Q: What is the starting design, and how does it sit? The target is SutR, an HTH-type transcriptional regulator from Hyphomicrobiales.

Target: MNKAGEIEQETQQVAEAIGRDVRALRRARGLTLQALADKINRSVGYVSQIERGISNLGVDDLRKLGAALNVPIGFFLEHHDADPADRGIVVRAEARRKVGSREEGFSEELLSPDMTGSFEMLRTEIAPGATSKHLIHRPTEEAAFLVRGALEIWVEDRHYKLEPGDAFRFHDQNVRWHNPTDEPAILVWVVAPPVY

Starting antibody Fv: VH: EVQLVESGGGLMRPGGSLKLSCAASGFTLSDYYMSWVRQTPEKRLEWVAYISLSGSLTYYADTEKGRFTISRDNAKNTLYLQLSSLKIEDTAMYYCVREDDDLIKWDYWGQGTSVTVSS VL: DIKMTQSPSSMYASLGERVTFTCKASQDIEGLLSWFQQRPGKSPKTLIYRADKLADGVPSRFSGSGSGQDYSLTISSLEYEDMGVYFCLQLFNLPFTFGGGTKLELK

In silico complex, binder last:
């Protein structure tokens, strides 16, 4: 019975980790349990069971969740093989988890080791010529540091042109962006509080 | 009519073992998530264990982990709780509880079976 | 673990009186809270699920409300059969945890 118990415990740990990620992403996207359930054509109880880590979760459901939460399916699976010595502390450049985006030309990688900290830290890349199609608004405080390239931003109706080394901050405000150059813009972006 | 009937309780000494049963009628057990809950002599309610539809996922309160085993026999429409290494603080009325997981609702409780652990 | 704190621990009330019990969670449980009634000598019975939804067969004098960390159960007009102990339960995270109960007694 020891091997069966060990296998069961590892399966439960994976389910719990996926459930925590689903809840964190759902809250980050401003979705209620009901709204996510509707998006994946499941009951609210089904979503709750997933988030509590007490439901069997198949590949098809992971795909639906990824689509609904705008992350690739690998987001849920990639940290199972991470070096145990790094977990919770170090995120290696080659092991960053990719976060999907609704905006063309806007991509993000998670720099935080998980979503349990006081904030989320992201590496953001904005492709040459890319422009936001939607106002970005979250009930969060957000800050960013332009590492490379150039970027134009609008916070509400105020317009700013940024160069490498510039930083900006906003709280619960509408934001738009545009990369006016033929080079990518690279930012470190911080969002607080964390999403649960 | 939905009914849950627990049995298998009794008087035990510390270190003993018991297997509790919960016989379900009026519904198909395999369609529902199930829990065991206990009520102490001080009347506090404590969740003990939870089991998924197939039985593939089980969860336990920290104080019972490694000592108790929840299981189900869907062919017999019966839920089980194996109690091992019993302690005096395990003295309680033990209930099985059905969950309508679509609604996140515990909708039926059994009548309870009494477990007393004393030296 | 999510701690559930019920208050008061007990109360006396008269027939026809409006009574309210409270349950506070140690963190946001997003409305995944149930209320149970236990009459003397009986097993618990579900009254409310998901904070404000009435379980089948429960009289309309019972209502639940609340969100986040703060929840309440109200009996609009107390009847003799309402005597007993009332418990809250969070189903948001494992381990599932109950409040300590509120004992309701008639004056």
């Amino acid at each position: 019975m020891n091997k069966a118990g060990e296998i069961e415990q590892e399966t439960q740990q994976v389910a719990e980790a996926i459930g925590r990620d689903v809840r964190a992403l759902r809250r980050a996207r401003g979705l209620t349990l009901q709204a996510l359930a509707d998006k994946i054509n499941r009951s609210v109880g089904y979503v709750s069971q997933i988030e509590r880590g007490i439901s069997n979760l198949g590949v098809d459901d992971l795909r639906k969740l990824g689509a609904a939460l705008n992350v690739p399916i690998g987001f849920f699976l990639e940290h199972h093989d991470a070096d145990p010595a790094d977990r919770g502390i170090v995120v290696r450049a080659e092991a960053r988890r990719k976060v999907g985006s609704r905006e063309e030309g806007f991509s993000e990688e998670l720099l935080s080791p998980d979503m349990t900290g006081s904030f989320e830290m992201l590496r953001t890349e904005i492709a040459p010529g890319a422009t936001s199609k939607h106002l970005i608004h979250r009930p969060t405080e957000e800050a960013a540091f332009l590492v490379r390239g150039a970027l134009e931003i609008w916070v509400e109706d105020r317009h700013y042109k940024l160069e490498p080394g510039d930083a900006f901050r906003f709280h619960d405000q509408n934001v738009r962006w545009h990369n006016p150059t033929d080079e990518p813009a690279i930012l470190v972006w911080v969002v607080a509080p964390p999403v649960y | 009519e939905v009914q849950l009937v627990e049995s298998g309780g009794g008087l035990m000494r510390p270190g003993g073992s018991l297997k509790l049963s919960c016989a379900a009628s009026g519904f198909t057990l395999s369609d529902y998530y199930m829990s065991w809950v206990r009520q102490t002599p001080e009347k506090r309610l404590e969740w003990v264990a939870y089991i998924s539809l197939s039985g593939s996922l089980t969860y336990y309160a920290d104080t019972e982990k490694g000592r108790f085993t929840i299981s189900r026999d869907n062919a017999k429409n019966t839920l089980y709780l194996q109690l091992s290494s019993l302690k005096i603080e395990d003295t309680a009325m033990y209930y099985c509880v059905r969950e309508d997981d679509d609604l996140i609702k515990w909708d039926y409780w059994g009548q309870g079976t009494s477990v007393t652990v004393s030296s | 673990d999510i701690k559930m704190t019920q208050s008061p621990s007990s109360m006396y009330a008269s027939l026809g009186e409006r009574v309210t019990f409270t349950c506070k969670a140690s963190q946001d449980i997003e409305g995944l809270l149930s209320w149970f009634q236990q009459r003397p000598g009986k097993s618990p019975k579900t009254l409310i699920y998901r904070a404000d939804k009435l379980a089948d067969g429960v009289p309309s004098r019972f209502s639940g409300s609340g969100s986040g960390q703060d929840y309440s159960l109200t009996i609009s007009s107390l009847e003799y059969e309402d005597m007993g102990v009332y418990f809250c339960l969070q189903l948001f995270n494992l381990p599932f945890t109950f409040g300590g109960g509120t004992k309701l007694e008639l004056k």

A: Every structure here, and every gain, loss or tie, is computed rather than measured. Numbering is sequential along each chain, and residues without a VH or VL label are the target's.

CDR-H2 covers the loop from G53 to N56, while CDR-H3 meets S43 and the helix after it, with VH E99 pairing with R52. VL faces R23, R26, R27 and L33.

Q: The first round is VH L57I + VL L32F + VL N93H. VH L57 rests on I54, S55 and N56, VL L32 touches L33, and VL N93 hydrogen-bonds to R23. What happens?

A: Predicted affinity decreases sharply. No reliable pose emerges, and the blame cannot be divided among the edits.

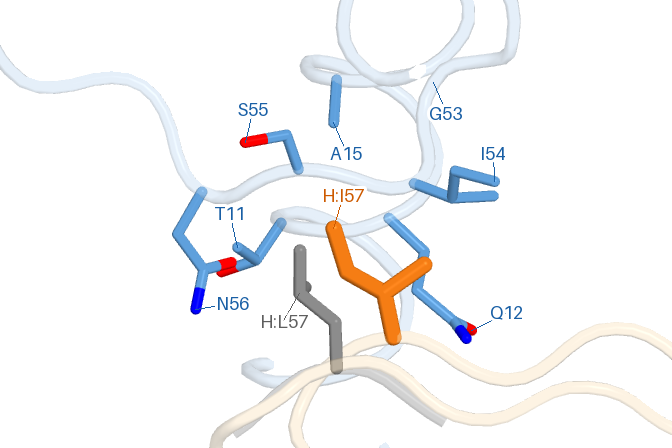
VH L57I near target I54, S55 and N56, with the old side chain gray, the new one orange and target residues blue. These views use one predicted model apiece and draw its polar contacts as dashes; the description keeps to bonds found in a majority of the models.

Q: What about VH Y50F? The tyrosine hydrogen-bonds to Q49 and lies against I54.

A: The predicted effect is strongly negative, and the binder's placement becomes uncertain. Keeping a bulky ring without its hydroxyl may suit the polar Q49 poorly.

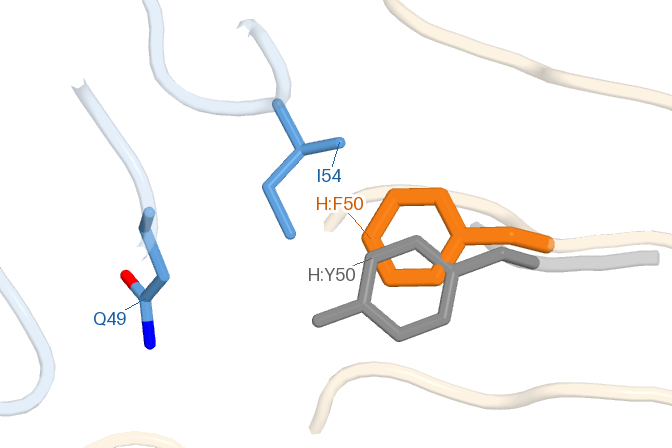
VH Y50F with target Q49 and I54.

Q: VL E30 forms salt bridges with R26 and R27. How does VL E30D fare?

A: It is expected to reduce affinity. Aspartate keeps the charge with less reach, which may matter, but there is no dependable pose to check.

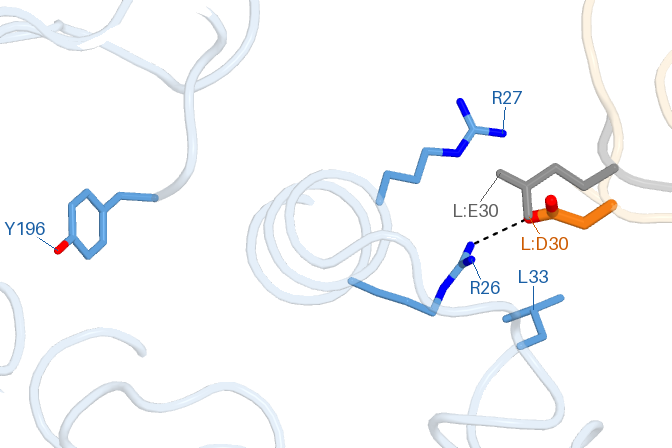
VL E30D with target R26, R27 and L33.

Q: And VH Y33P + VL L91V? VH Y33 leans on Q49, and the VL L91 backbone hydrogen-bonds to R52.

A: The pair is inferior by the score, again without a trustworthy pose. Proline and branched valine both restrict the backbone, so either might distort its loop.

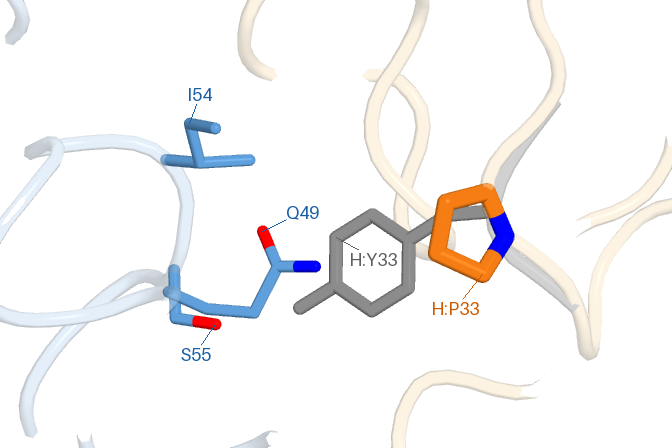
VH Y33P with target Q49, I54 and S55.

Q: VH D102 sits against S43 and hydrogen-bonds to it. What does VH D102Y do?

A: Predicted affinity increases, making this the baseline. Tyrosine still touches S43 but loses the hydrogen bond. New bonds join VH Y50 to R52 and the VH D101 backbone to that of G45, so the gain may come from the interface resettling.

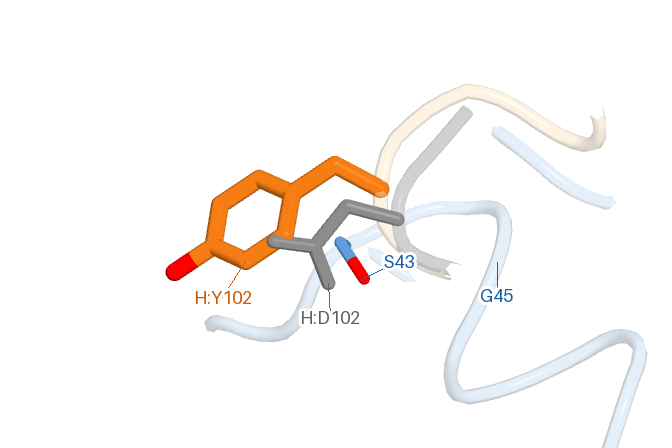
VH D102Y with target S43 and G45.

Q: Next is VH Y33N + VH Y50I + VL F92Y. VH Y33 contacts Q49 and I54. VH Y50 bonds to Q49 and R52 and touches I54. VL F92 lies along R23, bonding to it through the backbone.

A: The set is expected to enhance affinity and is carried forward. VH N33 only grazes Q49 and I54, VH I50 keeps the I54 contact, and VL Y92 holds R23 as before. VH L57 gains A15, while the backbone bonds from VH D101 to G45 and VL L91 to R52 disappear.

No single edit can take the credit, but the VH 50 hydroxyl is evidently dispensable in this setting. Smaller side chains may let the target's loop settle closer.

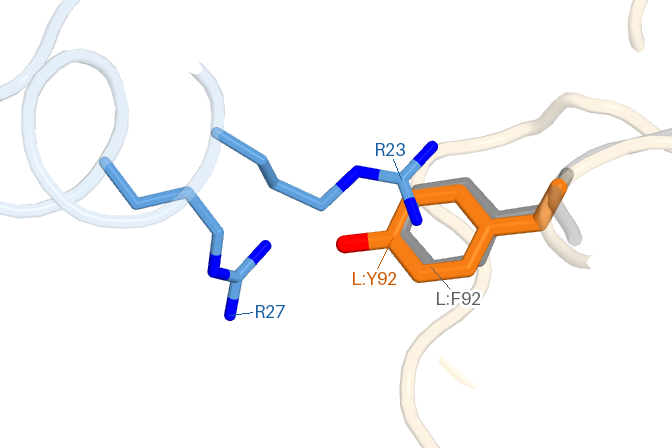
VL F92Y with target R23 and R27.

Q: What of VH D101G? The aspartate only brushes S43, G45, Y46 and Q49.

A: The predicted effect is positive, and glycine joins the baseline. Its contacts are just as faint and do not explain the gain. Shedding an unpaired charge or freeing the backbone could help.

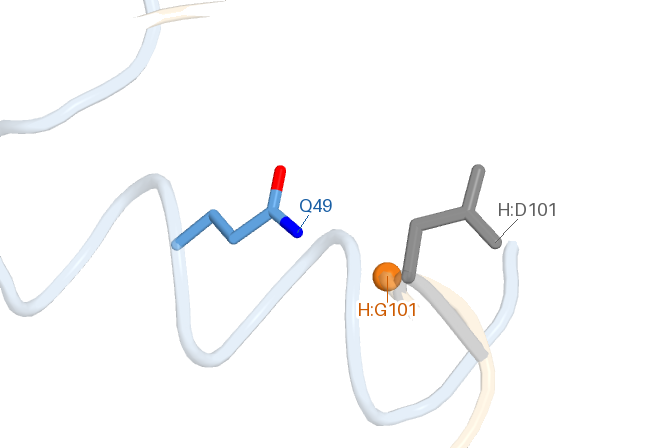
VH D101G with target Q49.

Q: Then comes VH Y102D + VL N93E. VH Y102 touches S43 and shares a backbone hydrogen bond with G45, and VL N93 bonds to R23.

A: This is superior by the score, so both edits stay. The restored aspartate keeps those contacts and recovers its hydrogen bond to S43, while VL E93 forms a salt bridge with R23. Either could contribute, and tyrosine's earlier advantage may have depended on its surroundings.

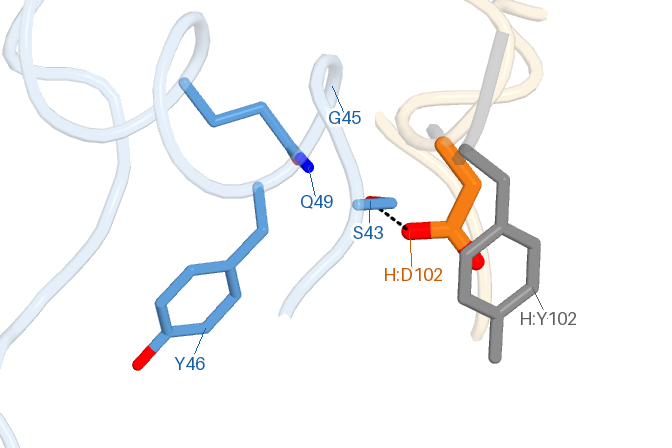
VH Y102D with target S43, G45, Y46 and Q49.

Q: How about VL L32F alone, where leucine meets L33?

A: Predicted affinity decreases steeply. The ring reaches S48 as well as L33, but VH S54 loses its bond to N56 and VH D102 no longer nestles against S43. The added bulk probably shifts the binder, and may also have hurt the first round.

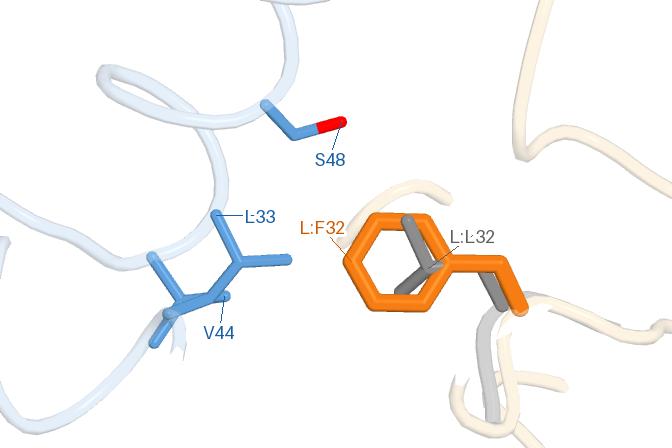
VL L32F with target L33, V44 and S48.

Q: VH I104 rests against V44, G45 and S48. What follows from VH I104V?

A: Predicted affinity is essentially unchanged, and isoleucine stays. Valine only skims G45, S48 and R52, suggesting that the snugger fit adds little.

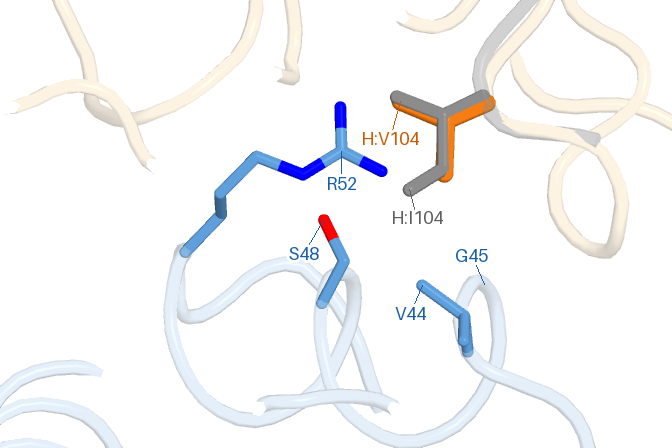
VH I104V with target V44, G45, S48 and R52.

Q: And VL E93Q, at the salt bridge with R23?

A: The predicted effect is neutral, so the baseline keeps glutamate. Glutamine makes only glancing contact with R23 and R52. The salt bridge seems optional, perhaps because water competes for those charges.

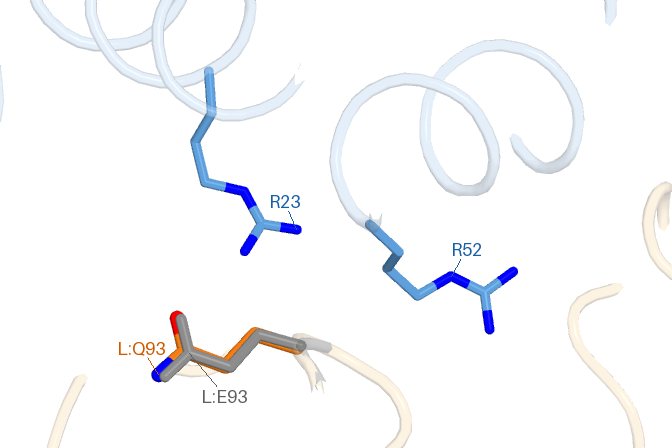
VL E93Q with target R23 and R52.

Q: What about VH G101L + VL E30D + VL F96I? VH G101 lightly touches G45, Y46 and Q49, VL E30 pairs with R26 and R27, and VL F96 lies against R52.

A: Together they are expected to reduce affinity. VH L101 merely brushes S43 and Q49, VL D30 keeps its salt bridges, and VL I96 has no lasting contact. Also lost are the links from VH D102 to S43 (its hydrogen bond), VH I104 to G45 and VL E93 to R23.

Aspartate can therefore reach the arginines, so reach alone does not explain its earlier result. Removing an aromatic face from R52 is a plausible cost, but is not isolated.

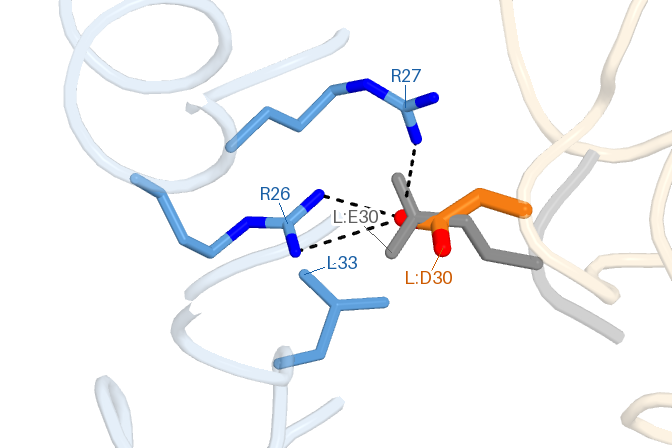
VL E30D with target R26, R27 and L33.

Q: Now VH T58N + VH I104V + VL D28E. VH T58 bonds to Q12 through backbone and side chain, VH I104 contacts V44, G45 and S48, and VL D28 pairs with R27.

A: They are about level by the score and are not kept. VH N58 retains just the backbone bond, VH V104 again sits loosely, and VL E28 hardly meets R27. The lost contacts appear to matter little.

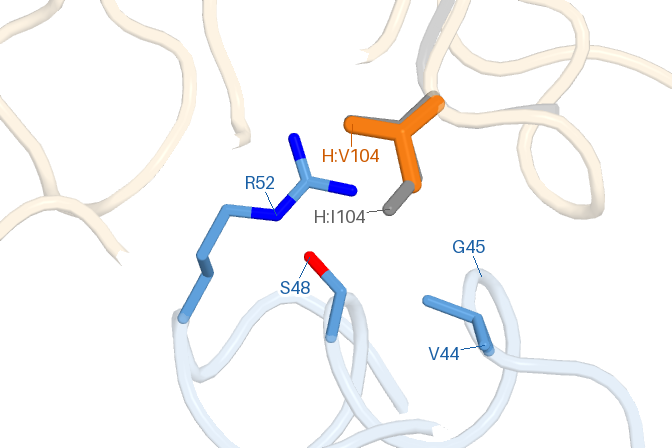
VH I104V with target V44, G45, S48 and R52.

Q: And VH N33Y + VL E93R? In the baseline, VH N33 now hydrogen-bonds to Q49, and VL E93 pairs with R23.

A: The predicted effect is heavily negative. The binder adopts a different pose, with VH Y33 against L77 and bonded to E78, and VL R93 faintly touching D60. Tyrosine fitted the original site at the start, so repulsion between VL R93 and R23 is a reasonable suspect, though unproven.

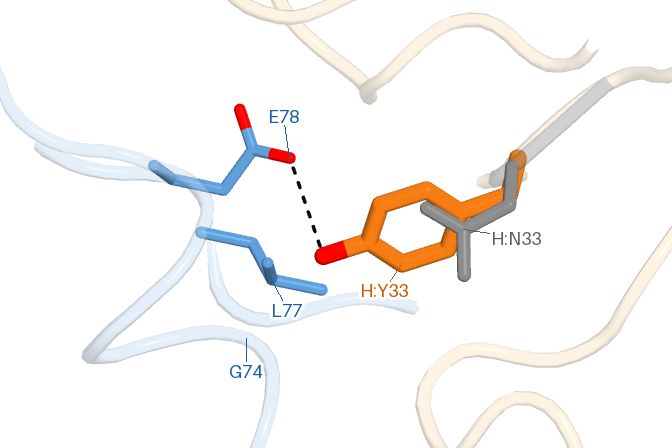
VH N33Y with target G74, L77 and E78, the old binder laid onto the new pose.

Q: Which design is best overall?

A: The baseline from round eight, carrying VH Y33N + VH Y50I + VH D101G + VL F92Y + VL N93E. It is far superior to the start by the score, with a confidently modelled interface.

Final design: VH: EVQLVESGGGLMRPGGSLKLSCAASGFTLSDYNMSWVRQTPEKRLEWVAIISLSGSLTYYADTEKGRFTISRDNAKNTLYLQLSSLKIEDTAMYYCVREDGDLIKWDYWGQGTSVTVSS VL: DIKMTQSPSSMYASLGERVTFTCKASQDIEGLLSWFQQRPGKSPKTLIYRADKLADGVPSRFSGSGSGQDYSLTISSLEYEDMGVYFCLQLYELPFTFGGGTKLELK

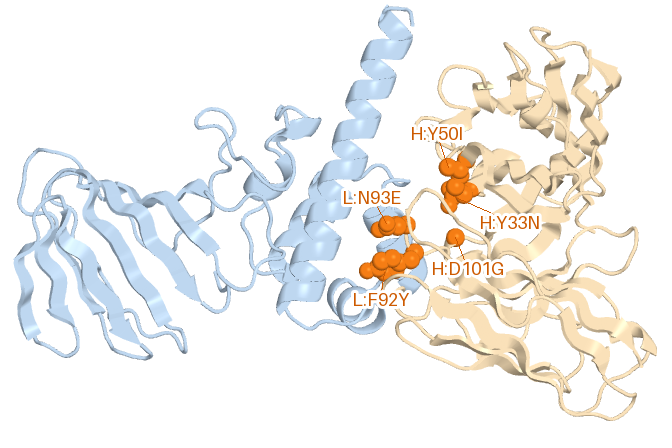
The final complex, with the target pale blue, the binder pale orange and side chains that differ from the start as orange spheres.

Q: What does this target want from a binder?

A: The predictions favor nonpolar cover for I54, from VH I50, L57 and Y59, edged by hydrogen bonds from VH S54 and S56 to N56 and from VH N33 to Q49. R52 takes an acid at VH 99 and an aromatic ring at VL 96, while R26 and R27 prefer glutamate at VL 30. R23 lies against VL Y92 and accepts glutamate or glutamine at VL 93.

Near S43 and G45, the favored design has glycine at VH 101, aspartate at VH 102, and isoleucine or valine at VH 104. The predictions argue against phenylalanine at VL 32 or VH 50 and, more tentatively, against a positive charge facing R23.